Engineer: The target is a GyrI-like domain-containing protein from Streptosporangiaceae, with this sequence: MITVEYRQAMVMDLDGAKGVPEWAEDLWELSDRANVTNWFIATANVGIITSEADEWHRIEVTLELWDGEPPADDVLWARGETVELYSSSGKLHMVGPFGNSSGKLIDLREQARNWLVRANVRPGPGARYSDEQPPEGLETYRLQFWPALP

The starting minibinder has 93 residues: MLVLSGVEVRISSELDDEDVEEFGINVKKLMFYLVHEADTAEEAKELLEKLKREGKIKKLDVKVEQEGDEIKVIVKSLVGDGEVEITFTLKVR

What is the site like?

Analyst: The target offers hydrophobic side chains, including Tyr6, Met10, Met12, Leu27, Trp28, Pro97 and Phe98, alongside charged Lys18, Asp26 and Asp32. The binder meets them mainly through its first helix. None of these binders has been made or assayed; all structures and outcomes are predictions.

Engineer: Each design builds on the best so far, the template. What does p.Phe32Asp + p.Val35Ile do in the first helix?

Analyst: It ranks about the same, so the template stays. Binder Phe32 touches target Met10, Leu27, Ser31 and Pro97. Aspartate keeps only Met10 but hydrogen-bonds to the target's Phe98 backbone, perhaps offsetting the lost packing. Either residue at binder position 35 rests against that phenylalanine.

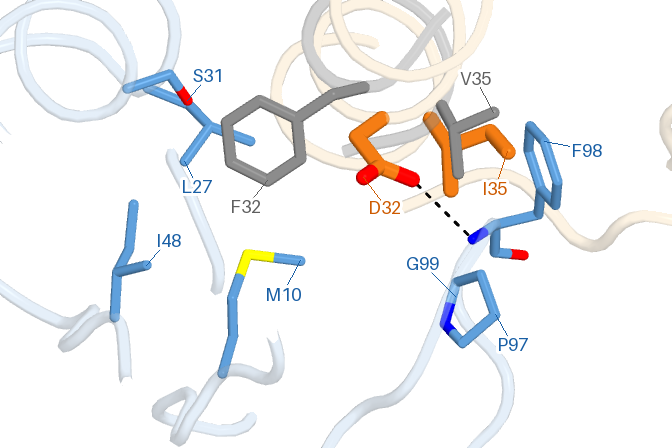
The p.Phe32Asp + p.Val35Ile swaps near target Met10, Leu27, Pro97 and Phe98, with old side chains gray, new ones orange and target residues blue. Each close-up shows one of several predicted models, with close polar atoms joined by dashes; a bond that most other predictions lack is treated as absent in the text.

Engineer: And p.Phe32Met + p.Tyr33Lys?

Analyst: This design ranks better and becomes the template. Flexible Met32 on the binder keeps the phenylalanine's partners. Binder Lys33 gives up the tyrosine's contact with target Leu27, stays against Trp28 and adds a salt bridge to Asp26. That charge pairing plausibly helps, though neither swap can be credited alone.

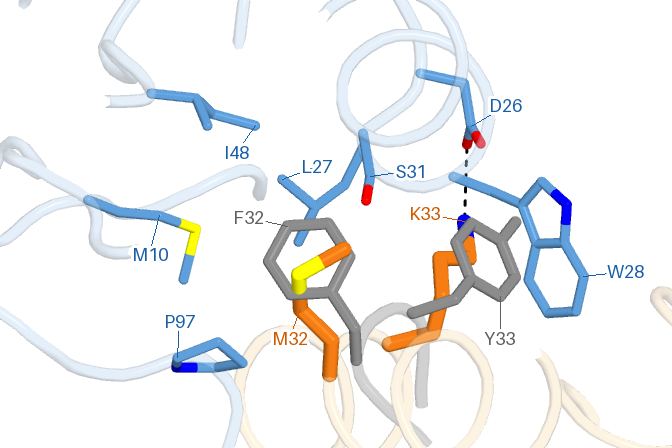
The p.Phe32Met + p.Tyr33Lys swaps beside target Met10, Asp26, Leu27 and Trp28.

Engineer: What about p.Val3Glu in the first strand?

Analyst: Predicted binding is essentially unchanged, and valine stays. Neither side chain makes a lasting target contact here.

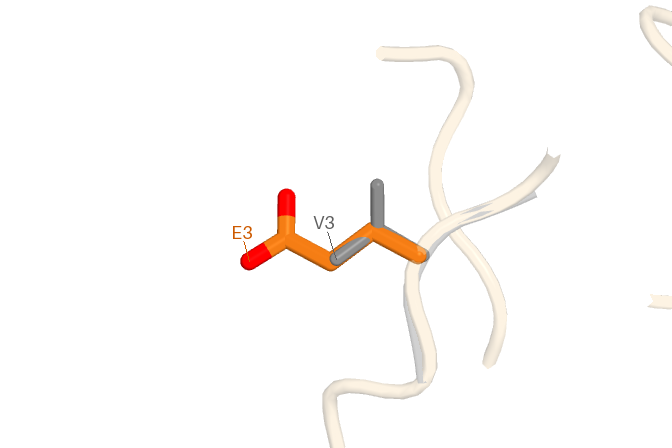
The p.Val3Glu swap, with no target residue close enough to draw.

Engineer: How does p.Leu4Ala + p.Lys28Met fare?

Analyst: It ranks level with the template and is not kept. In the binder's first strand, Ala4 loses leucine's packing against target Phe98 but gains a backbone hydrogen bond to it. In the first helix, Met28 retains contact with target Tyr6, Pro97 and Phe98 while losing lysine's hydrogen bonds to Gln8 and Ser31. The swaps could both be neutral, or could cancel.

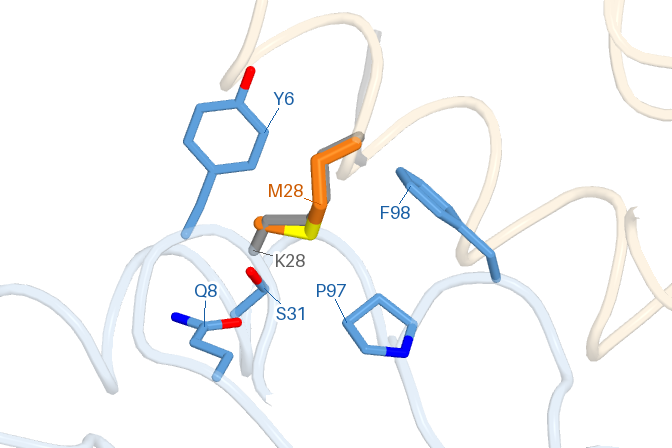
The p.Lys28Met swap among target Tyr6, Gln8, Ser31, Pro97 and Phe98.

Engineer: What happens with p.Lys29Arg, one residue along?

Analyst: It is predicted to impair binding. Arginine preserves lysine's packing with target Trp28 and salt bridge to Asp32, even adding a hydrogen bond to the Trp28 backbone. However, binder Ile25 loses target Tyr6, and binder Lys28 loses target Pro97. Accommodating the larger charged group may disturb the helix's seating.

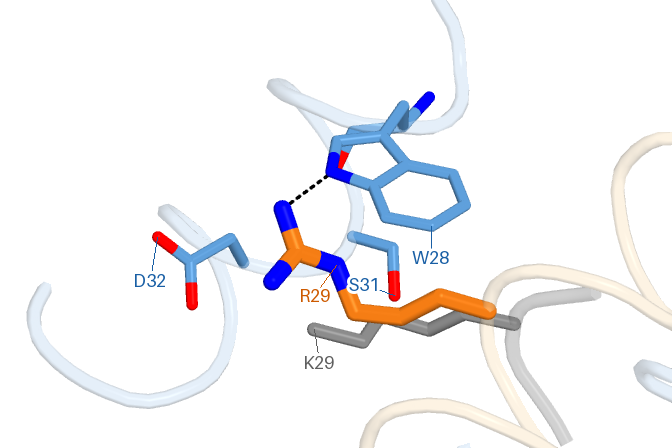
The p.Lys29Arg swap beside target Trp28, Ser31 and Asp32.

Engineer: And p.Lys29Glu + p.Lys33Leu?

Analyst: That ranks far worse. Both binder positions still touch target Trp28, but both salt bridges disappear. Binder Glu29 puts a negative charge near target Asp32, while binder Leu33 lies against target Asp26 and Leu27 with no charge to offer. Poorer charge matching is the likely cause, with each swap's share unknown.

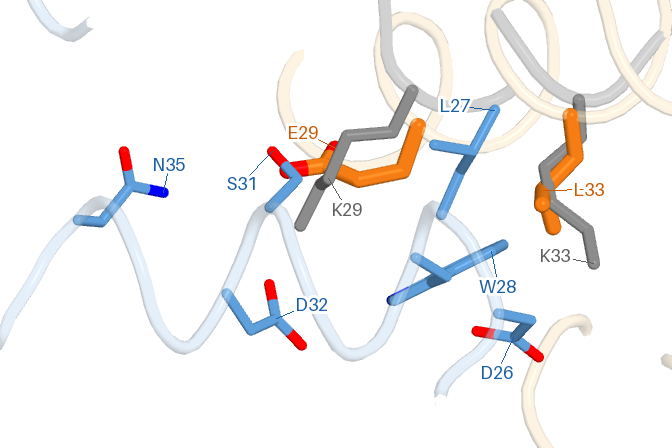
The p.Lys29Glu + p.Lys33Leu swaps near target Asp26, Leu27, Trp28 and Asp32.

Engineer: Earlier in that helix, what does p.Gly24Pro do?

Analyst: The design ranks worse. Binder Gly24 grazes target Tyr6, whereas proline finds no stable partner. The binder's Ile25 and Lys28 also lose target Tyr6 and Pro97, respectively. Proline restricts the backbone and lacks an amide hydrogen, so it may distort this stretch.

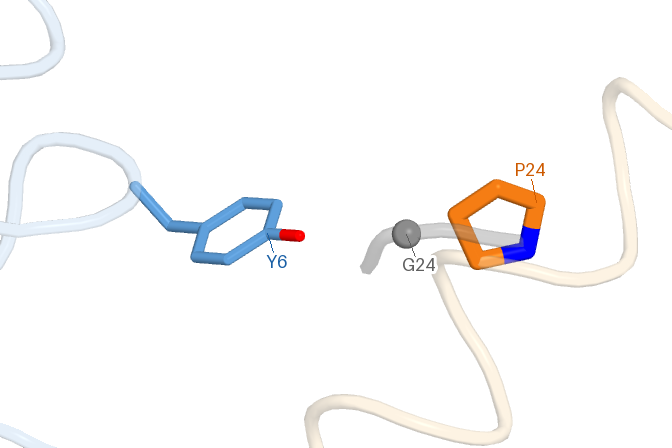
The p.Gly24Pro swap with target Tyr6.

Engineer: What about p.Leu15Ile?

Analyst: It makes no appreciable difference to the ranking, so the template stands. This binder loop position has no consistent target contact with either residue.

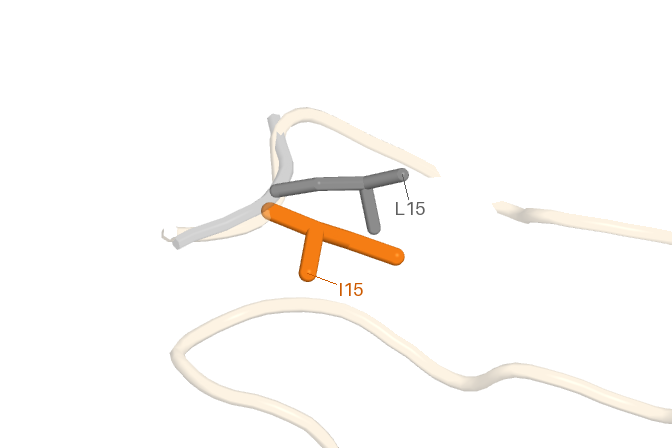
The p.Leu15Ile swap, with no target residue within drawing range.

Engineer: How does p.Gly24Leu compare with the template?

Analyst: Leucine is predicted to impair binding. Glycine's glancing contact with target Tyr6 goes, and the same neighboring contacts vanish as with proline. Since leucine normally suits helices, the shared problem may be any added bulk here.

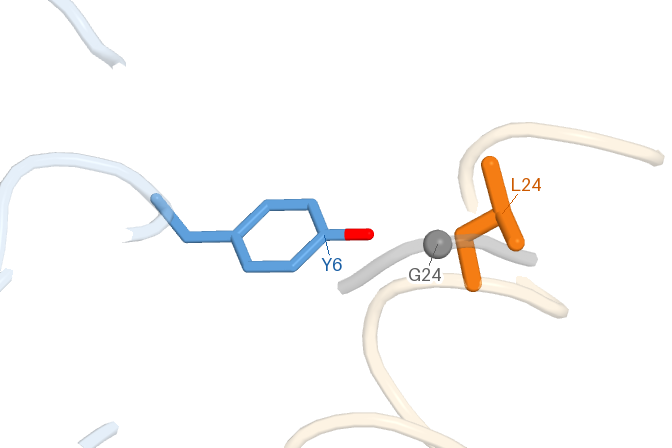
The p.Gly24Leu swap with target Tyr6.

Engineer: In the second helix, what about p.Leu51Ala?

Analyst: It ranks far worse. Binder Leu51 sits against target Trp28, which alanine no longer reaches, and binder Ile25 loses target Tyr6 too. Covering the broad tryptophan ring appears to need a sizable hydrophobic side chain.

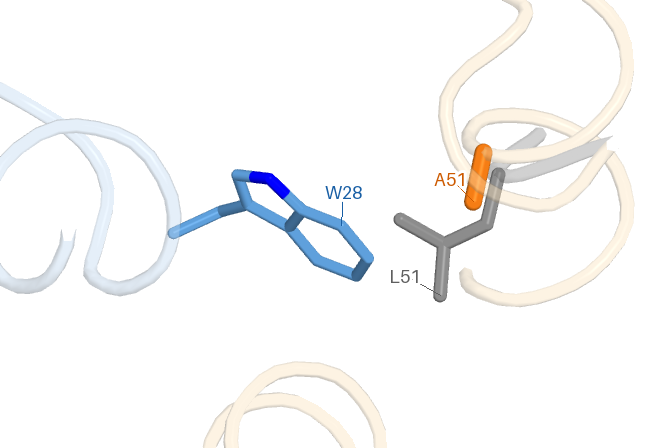
The p.Leu51Ala swap with target Trp28.

Engineer: And p.Glu43Leu + p.Lys56Asp?

Analyst: The pair is predicted to impair binding severely. In the template, second-helix Glu43 only brushes target Lys18, while loop residue Lys56 touches target Trp28 and forms salt bridges with target Asp26 and Glu29. Aspartate could be repelled there, but this design has no reliably modelled placement, so its contacts cannot confirm that or separate the swaps.

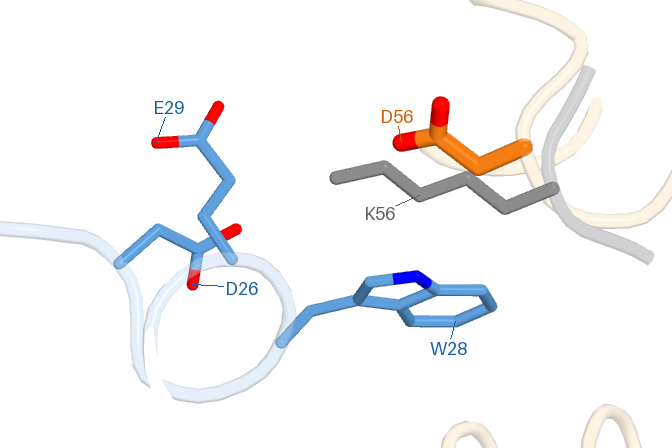
The p.Lys56Asp swap with target Asp26, Trp28 and Glu29.

Engineer: What does p.Lys28Met do alone?

Analyst: It ranks better and joins the template. Binder Met28 keeps the packing with target Tyr6, Pro97 and Phe98. The hydrogen bonds to target Gln8 and Ser31 go, as does binder Lys56's bridge to target Asp26. An uncharged chain probably suits these rings because it avoids the cost of stripping water from a charge. The result also suggests that p.Leu4Ala cancelled this benefit earlier.

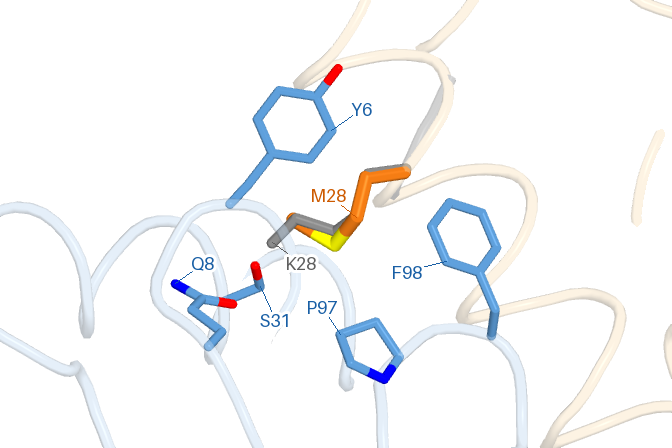
The p.Lys28Met swap beside target Tyr6, Gln8, Ser31, Pro97 and Phe98.

Engineer: On this template, how does p.Gly24Leu fare?

Analyst: Here it ranks far worse. Leucine, like glycine, only skims target Tyr6, but binder Ile25 loses that ring and binder Met28 loses target Pro97. Again, bulk seems to unsettle the neighbors' packing.

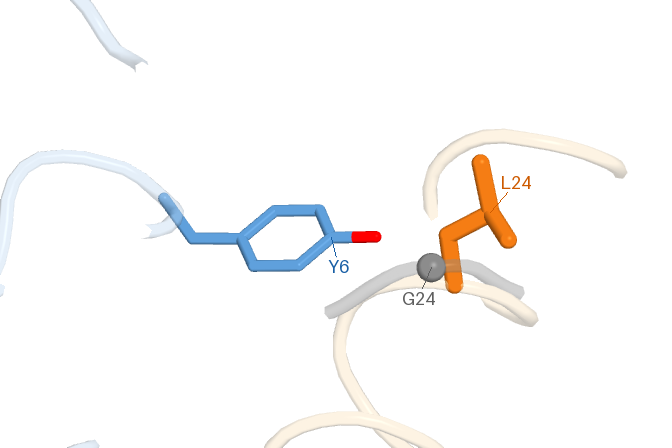
The p.Gly24Leu swap near target Tyr6.

Engineer: What about p.Lys29Thr?

Analyst: It is predicted to impair binding greatly. Threonine still touches target Trp28 but loses Ser31 and the Asp32 salt bridge. Together with the arginine and glutamate designs, this suggests that both lysine's charge and its slender shape matter.

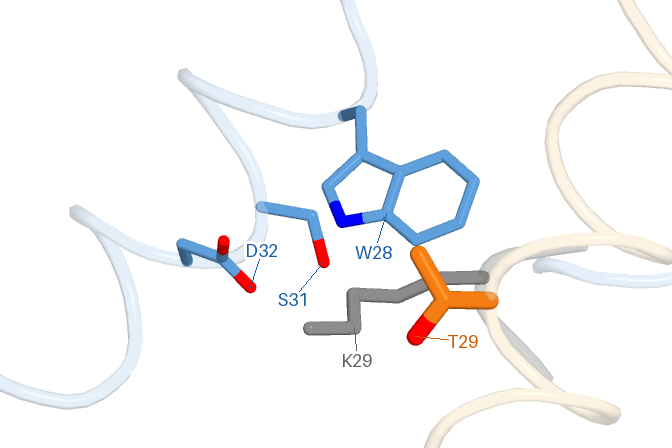
The p.Lys29Thr swap beside target Trp28, Ser31 and Asp32.

Engineer: And p.Leu30Lys + p.Val35Ile, both in the first helix?

Analyst: That design ranks far worse. In the template, Leu30 has marginal contact with target Trp28, and Val35 leans on target Phe98. The new complex is too uncertain for contacts to explain the result. Since p.Val35Ile appeared in a neutral pair, the lysine is the likelier cause, perhaps by disrupting the binder's own packing, but it is not isolated.

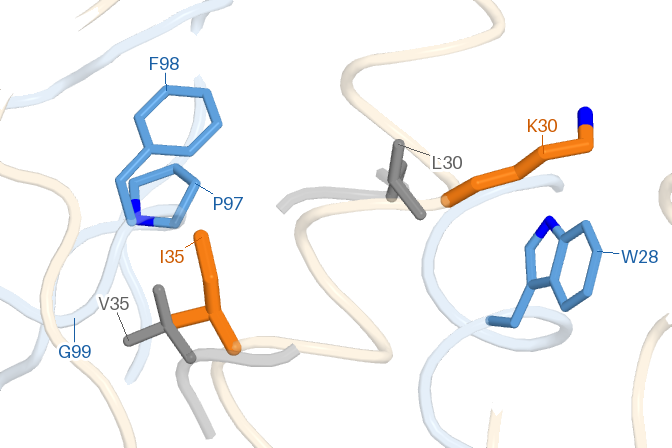
The p.Leu30Lys + p.Val35Ile swaps with target Trp28, Pro97, Phe98 and Gly99.

Engineer: At the binder's amino terminus, what does p.Met1His do?

Analyst: It is predicted to improve binding and is carried forward. Methionine touches target Gly99; histidine instead meets target Met12, Leu14 and Gly16 and hydrogen-bonds to His93. A ring that can both pack and hydrogen-bond may anchor the terminus. Binder Leu4 also gains contact with target Gly99 and Asn100, including a backbone hydrogen bond to Gly99. In exchange, binder Val35 leaves target Phe98, and binder His36 leaves target Met10 and Val95.

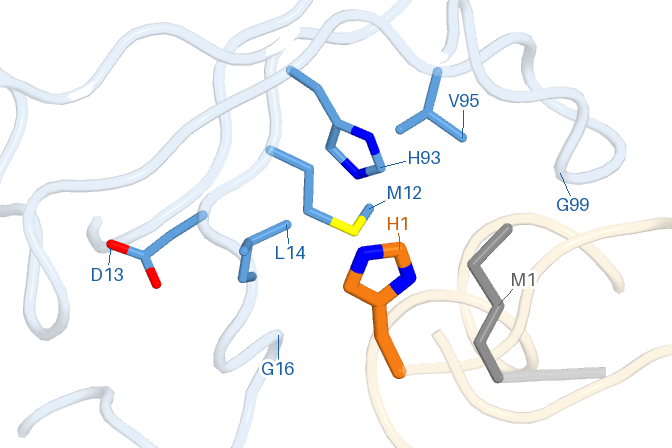
The p.Met1His swap among target Met12, Leu14, Gly16, His93 and Gly99.

Engineer: How about p.His1Trp + p.His36Trp?

Analyst: It ranks far worse. Binder Trp1 touches target Leu14 and His93 but loses Met12, Gly16 and the hydrogen bond. In the first helix, Trp36 retains histidine's contacts, including a backbone hydrogen bond with target Ala17, and adds target Val20. Elsewhere, binder Met32 loses target Ile48, and binder Arg93 loses target Leu14 and His93. The larger rings may displace their neighbors, though either swap could be responsible.

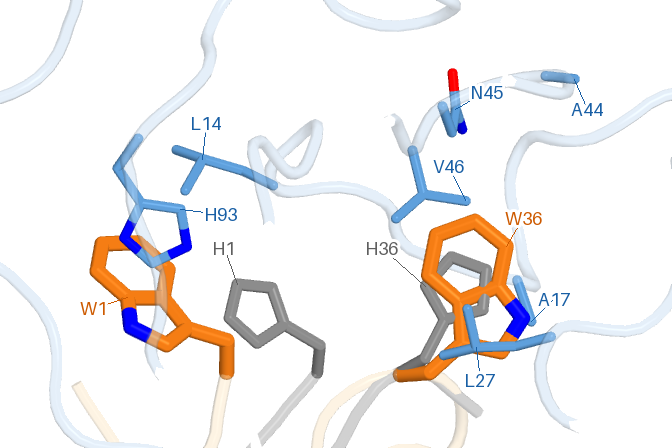
The p.His1Trp + p.His36Trp swaps near target Leu14, Ala17, Leu27, Val46 and His93.

Engineer: Which design is best overall?

Analyst: The one carrying p.Met1His + p.Lys28Met + p.Phe32Met + p.Tyr33Lys. It ranks far better than the start, with a confidently predicted interface. Its sequence is: HLVLSGVEVRISSELDDEDVEEFGINVMKLMMKLVHEADTAEEAKELLEKLKREGKIKKLDVKVEQEGDEIKVIVKSLVGDGEVEITFTLKVR

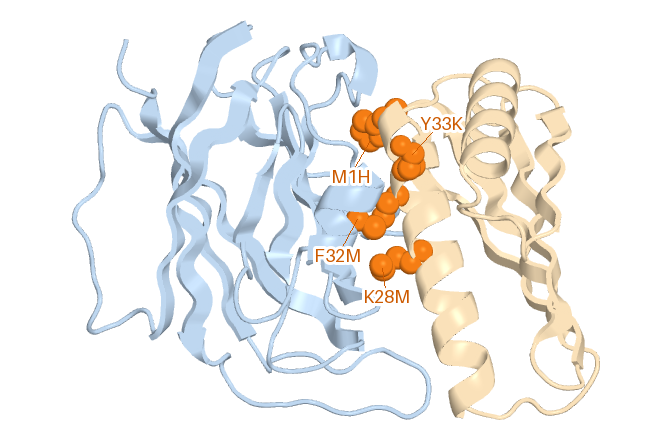
The whole final complex, with the target pale blue, the binder pale orange and side chains that differ from the start as orange spheres.

Engineer: What does this target want from a binder?

Analyst: The predictions favor a helix combining hydrophobic packing with well-placed positive charges. Methionine suits binder position 28, against target Tyr6, Pro97 and Phe98. Lysine at binder position 29 pairs with target Asp32. Binder Met32 and Lys33 are favored as a pair, one packing around target Met10 and Leu27, the other bridging to target Asp26. Beyond that helix, the predictions favor binder His1 bonding to target His93, binder Leu51 covering target Trp28, and probably binder Leu4 against target Phe98.

On the binder, they argue against enlarging Gly24, shortening Leu51 or replacing Lys29, even with arginine. Paired swaps give less specific warnings against acids facing the target's acidic residues, lysine at position 30, and tryptophans at positions 1 and 36.